Engineer: The target is a ribosomal RNA small subunit methyltransferase from Clostridia.

Target sequence: MITTREMLFALPGLELSLEIVANVEELVTDPEDDDQIPYWAELWPAARGLARYIWERIDFQGGTVLELGAGLGLPGLVAACKGGRVTFTDYKPESLEIIARNAARNGIKNFSCLLADWRDFRAEQCFDWIIGSDVLYNPALNPYVTGVLQSSLKPGGQLIFAHPSRPVTLEYLKGLIASWGLREERHSIRVLVGEPGVPEFHLSVDIHHLYQEKQQR

Starting minibinder: MKKLTEKEKIKKTVSKKFAKFHALGMLLVILPDHRNYYAKMFNIYKKRLTEEDVKEVLEEVKKEKEEQQ

The predicted pose of the binder on its target:
């Protein structure tokens, strides 16, 4: 049983009570194993920004949503509140356990979890929306993310990525937009980050909302 | 000479990994507000580390930044 503490995530008109990992060290038995290091267990600024963008700007109208590298699942939980049928995916089973607990504590019922590695990704469906916060930071993994997008995004589907203005993510998205012929809306979303032991910060999160252009004859 | 328990060793190593992640974030992001955030987080994790641990983290960060240019 993972030891958790409570955190409130709030926006005008939305309150979510979240369990977050209290002591990330409890998830590690071999610290030399990099796969055990629980980066997924932090609520990163990019996830807060993606959640706010979704809450303020998006109506999913019952569409299907895949959240890549879901971690604590905040953007996907908000997407569910905005009418999305969310599948949360992560390669860490502990991440999906925490997400399911957070969905339950907030009365969110219409979701699913998919334990999957991007390097061998298989989903039984395609999605109207694929979202991800700070999932494009590792150039060695980004080609595998492209594979997930290719196999999982419906024709006419949309992508929303959030990050803290990383050059590697900007370069990847520039390439994706060019090679797929995507239309891009860029947004800068202010978030407030406050954690125990950390002073409160107002941060700008980059949002890339990407559209597949309809074919013209 | 004080020996660390296994739990203390795990905590130190996890703190080094998070310190490194935030130090890289500080150096690899464009926006000043994110640099300030990562710098503050780095300093929090650094408090759990020895001077030698911090030196190792910063050397690893320097190497990784050069590789990403």

Analyst: All structures and binding changes here are computed predictions, not lab measurements.

Engineer: The first round is L31T, at a binder loop leucine resting on target Ser165. How well does the binder bind afterward?

Analyst: About as well as before, by prediction, so Leu31 stays. Threonine only grazes target Ser165, suggesting that this packing matters little.

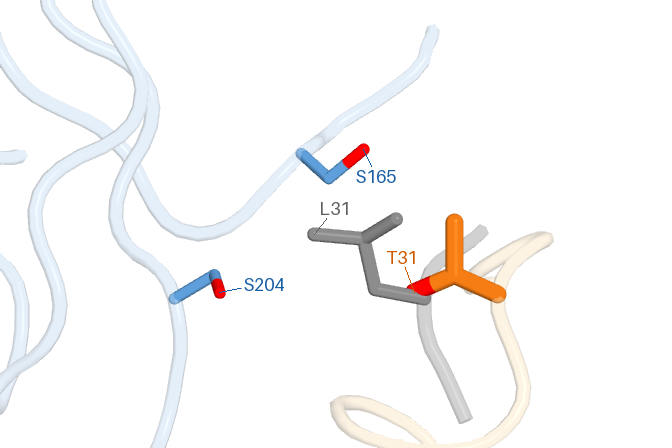
L31T near target Ser165 and Ser204, with the old side chain gray, the new one orange and target residues blue. Only one of the repeated predictions is pictured each time, with dashes for its possible hydrogen bonds; some don't hold up in repeat predictions, and the text doesn't count them.

Engineer: Phe18, in the binder's first helix, lies against target Pro38, Tyr39 and Glu42. Does F18L push affinity up or down?

Analyst: Neither, the prediction suggests, and Phe18 stays. Leucine still meets target Tyr39, and new hydrogen bonds elsewhere may offset the lost packing.

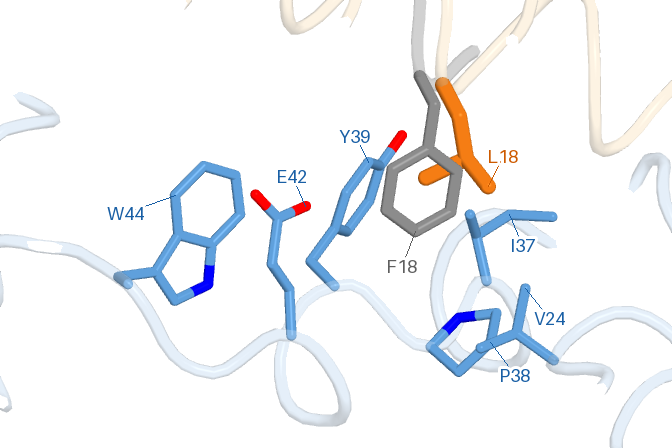
F18L with target Pro38, Tyr39 and Glu42.

Engineer: Binder Leu28 ends that helix, just brushing target Arg166 and Pro167. Is L28M better, worse or a tie?

Analyst: A predicted tie, so it isn't kept. Methionine makes the same glancing contact and probably adds nothing.

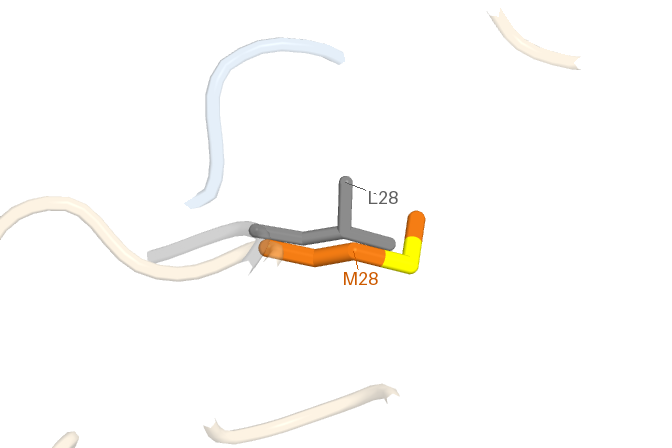
L28M, with no target residue close enough to draw.

Engineer: V14W enlarges a first-helix valine that touches target Glu25 and Val28. How does it rank against the best design so far?

Analyst: Far below it in predicted binding. Tryptophan has no reliable placement, perhaps because its ring is too bulky here.

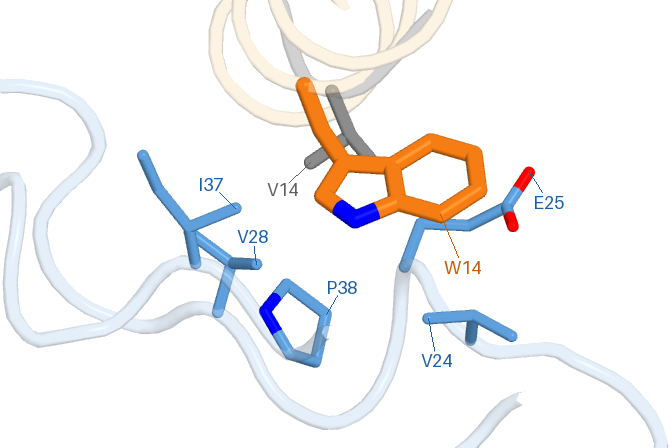
V14W among target Val24, Glu25 and Val28.

Engineer: Binder Val29, in the loop, sits against target Pro164. What does V29K do to the strength of the complex?

Analyst: It is predicted to weaken it, so valine stays. The pose is uncertain, but a long, charged side chain may suit this nonpolar contact poorly.

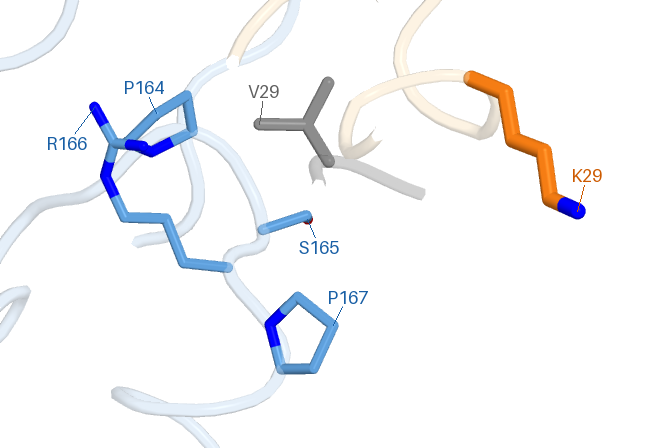
V29K laid onto the earlier design's pose, near target Pro164 and Arg166.

Engineer: Lys40, in the binder's second helix, leans on target Phe201. How is binding after K40F?

Analyst: Better than before, by prediction, making this the best design so far. Phenylalanine reaches target Val198 and Pro199 as well as Phe201, a hydrophobic patch that likely prefers a ring to a charge.

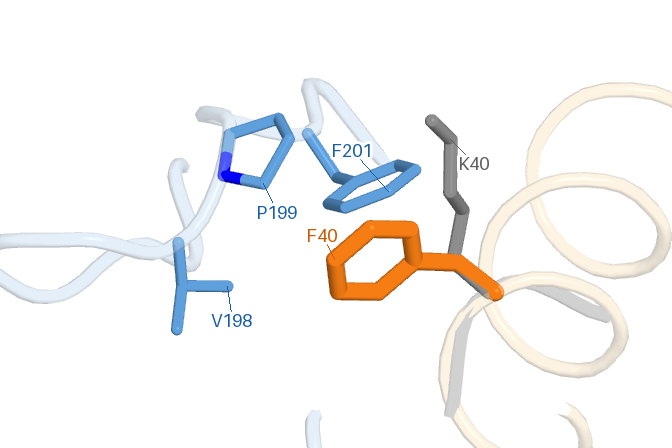
K40F with target Val198, Pro199 and Phe201.

Engineer: F18A removes the binder's ring from target Pro38, Tyr39 and Glu42. Does affinity go up or down?

Analyst: Sharply down in the prediction, with no dependable pose. Since leucine is tolerated and alanine isn't, the position seems to need hydrophobic bulk.

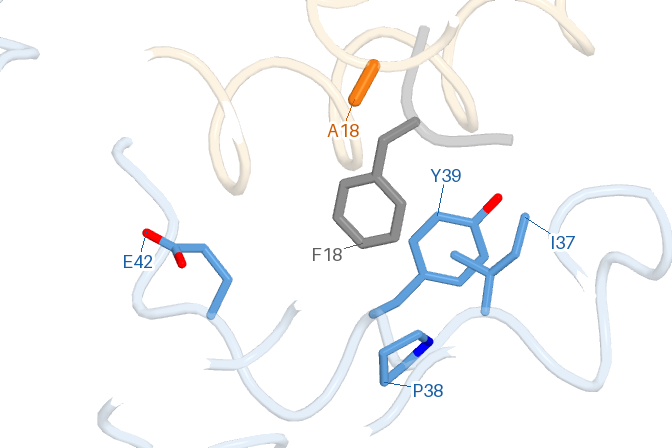
F18A with target Ile37, Pro38, Tyr39 and Glu42.

Engineer: V29K returns on the K40F design, where the valine only skims target Pro164 through Pro167. Better, worse or tie?

Analyst: Far worse in predicted binding, again with an uncertain pose. Even a lightly touching valine may occupy a space that cannot accommodate lysine.

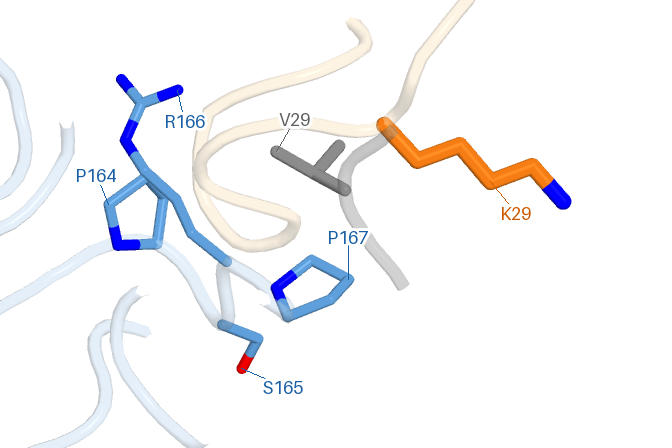
V29K overlaid on the earlier design's pose, beside target Pro164 through Pro167.

Engineer: Next is L28E/I30L. Binder Leu28 hardly reaches target Pro167, while loop residue Ile30 packs against that proline and shares a backbone hydrogen bond with target Ser165. Where does the pair rank?

Analyst: Above the best design so far in predicted binding, so both swaps carry forward. Binder Glu28 forms a salt bridge with target Arg166, and binder Leu30 keeps the old contacts while adding packing against target Ser165. Either swap could be responsible.

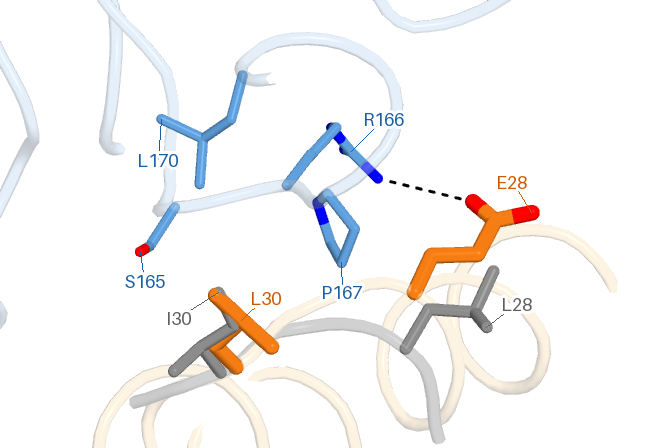
L28E/I30L with target Ser165, Arg166 and Pro167.

Engineer: Binder Ile10, in the first helix, touches target Val28 and Pro31. Binder His34, in the second, meets target Pro164, Leu203 and Ser204, hydrogen bonding to that serine's backbone. What does I10W/H34M do to the complex?

Analyst: It greatly weakens it, as modelled, and neither swap stays. Tryptophan keeps its neighbors and adds target Thr29, but methionine finds no stable contact, and binder Asp33 also loses its bond to target Ser204. That points toward H34M, though neither swap is isolated.

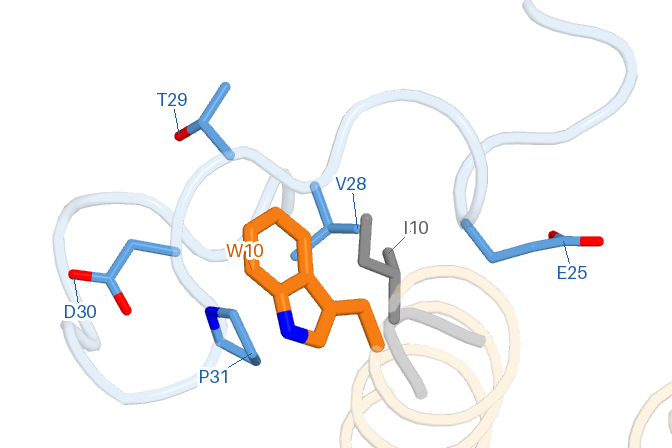
I10W with target Val28, Thr29 and Pro31.

Engineer: Binder Tyr38, in the second helix, hydrogen bonds to target Arg166. How well does Y38L bind?

Analyst: Less well, the prediction says. Leucine makes no lasting contact, the pose shifts, and binder Glu28 loses its salt bridge. Tyrosine, which stays, may help seat the binder.

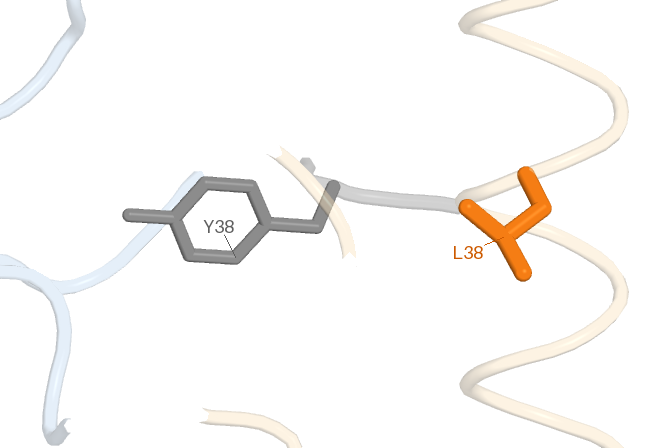
Y38L, with the old binder laid onto the new pose and no target residue near enough to draw.

Engineer: L31P replaces the binder's loop leucine beside target Ser165. Which way does affinity move?

Analyst: Down, by prediction. Proline still touches that serine, so local contacts don't explain it. With threonine tolerated, proline's backbone constraint is a plausible cause.

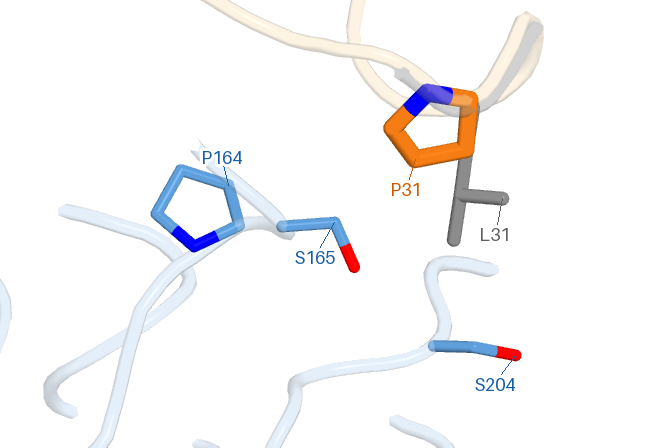
L31P with target Pro164, Ser165 and Ser204.

Engineer: Binder Asp33, in the second helix, touches target Leu203 and hydrogen bonds to the backbone of target Ser204. Would you tag D33E better, worse or tie?

Analyst: A computed tie, so aspartate stays. Glutamate adds a salt bridge to target Arg190 and a hydrogen bond to target Ser204, but ordering a longer side chain may cancel the gain.

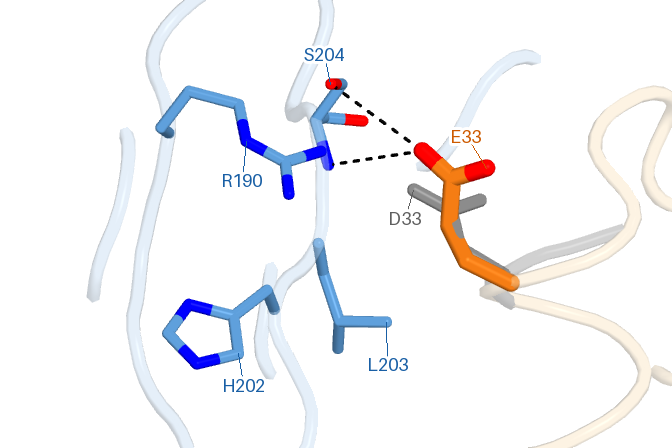
D33E with target Arg190, Leu203 and Ser204.

Engineer: V29A trims the binder's loop valine at target Pro164. How does it rank against the best design so far?

Analyst: Below it in modelled binding. Alanine holds no steady contact, and the binder loses both Glu28's salt bridge and Leu30's backbone hydrogen bond. Valine probably braces the loop.

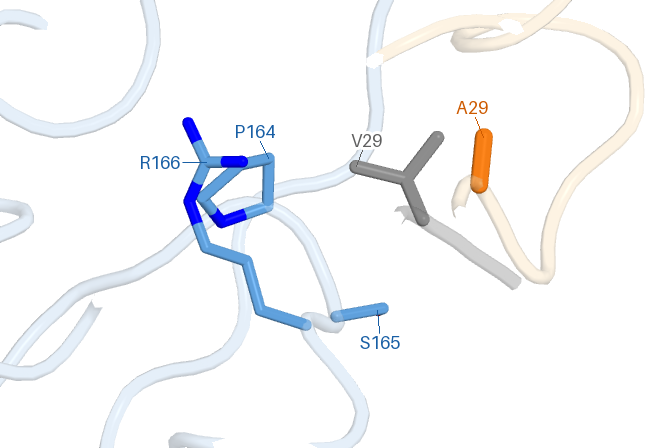
V29A with target Pro164, Ser165 and Arg166.

Engineer: Binder Gly25, in the first helix, has no consistent target contact. What does G25I do to the complex?

Analyst: It is expected to strengthen it, and this becomes the best design so far. Isoleucine packs against target Trp44 and Arg166, likely filling empty space, although binder Tyr38 gives up its hydrogen bond to that arginine.

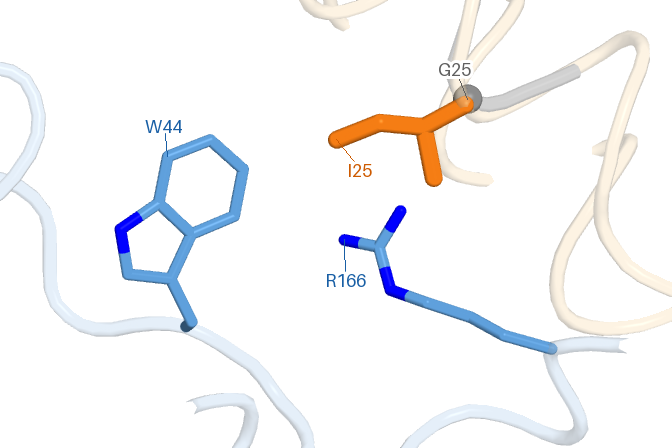
G25I with target Trp44 and Arg166.

Engineer: Binder His22, in the first helix, hydrogen bonds to target Glu42 and touches target Trp44. Binder His34 contacts target Pro164, Leu203 and the Ser204 backbone. How is binding after H22I/H34W?

Analyst: Predicted to be about the same, so both histidines stay. Isoleucine retains target Trp44 but loses the hydrogen bond. The new tryptophan keeps the backbone bond and extends to target Pro45 and Val205, while binder Asp33 loses a salt bridge with target Arg190. Gains and losses may balance.

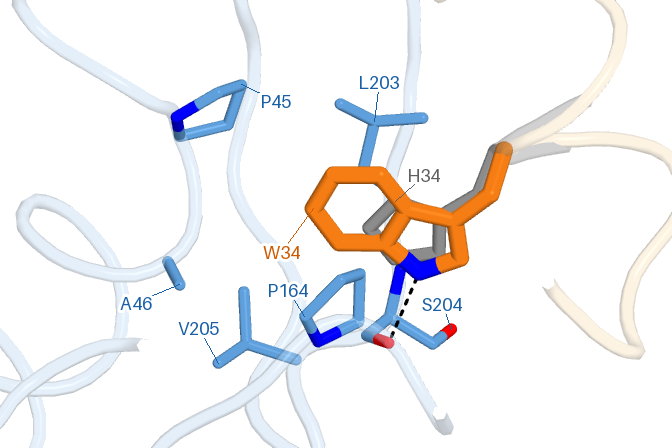
H34W with target Pro45, Pro164, Ser204 and Val205.

Engineer: Binder Lys17, in the first helix, forms a salt bridge with target Asp34 and rests on target Ile37. Does K17F raise or lower affinity?

Analyst: It lowers predicted affinity. Phenylalanine touches both residues but cannot pair with the charge, which likely explains the drop.

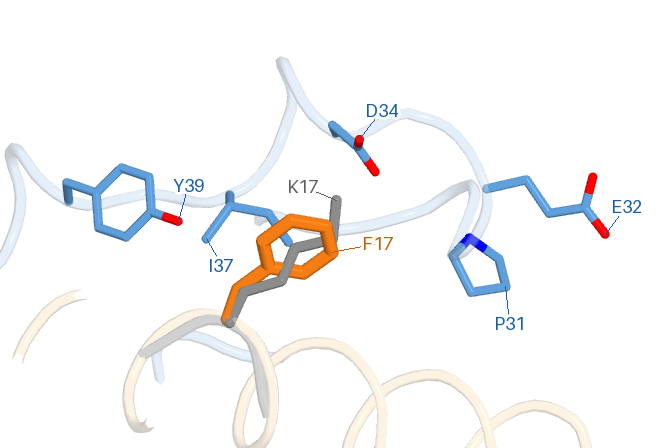
K17F with target Asp34 and Ile37.

Engineer: Which design comes out best overall?

Analyst: The one carrying G25I/L28E/I30L/K40F, predicted to bind far better than the start, with a confidently modelled interface.

Its sequence: MKKLTEKEKIKKTVSKKFAKFHALIMLEVLLPDHRNYYAFMFNIYKKRLTEEDVKEVLEEVKKEKEEQQ

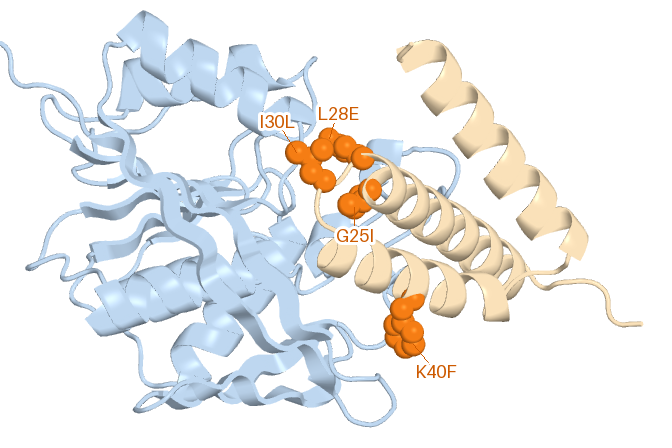
The whole final complex, with the target pale blue, the binder pale orange and side chains that differ from the start as orange spheres.

Engineer: What does this target want from a binder?

Analyst: The predictions favor hydrophobic side chains at three binder positions: phenylalanine at 40 against target Val198, Pro199 and Phe201, isoleucine at 25 against target Trp44 and Arg166, and phenylalanine or leucine at 18 against target Tyr39. In the binder's loop, they favor Val29 beside target Pro164 and a backbone hydrogen bond from position 30 to target Ser165.

Among polar contacts, they favor binder Lys17 opposite target Asp34 and binder Glu28 opposite target Arg166, though the glutamate's benefit is seen only alongside I30L. The binder's second helix seems to need Tyr38 and a residue at 34 that can hydrogen bond to the backbone of target Ser204, while either acid serves at 33.

On the binder, they argue against tryptophan at 14, phenylalanine at 17, alanine at 18, lysine or alanine at 29, proline at 31, leucine at 38 and the I10W/H34M pair.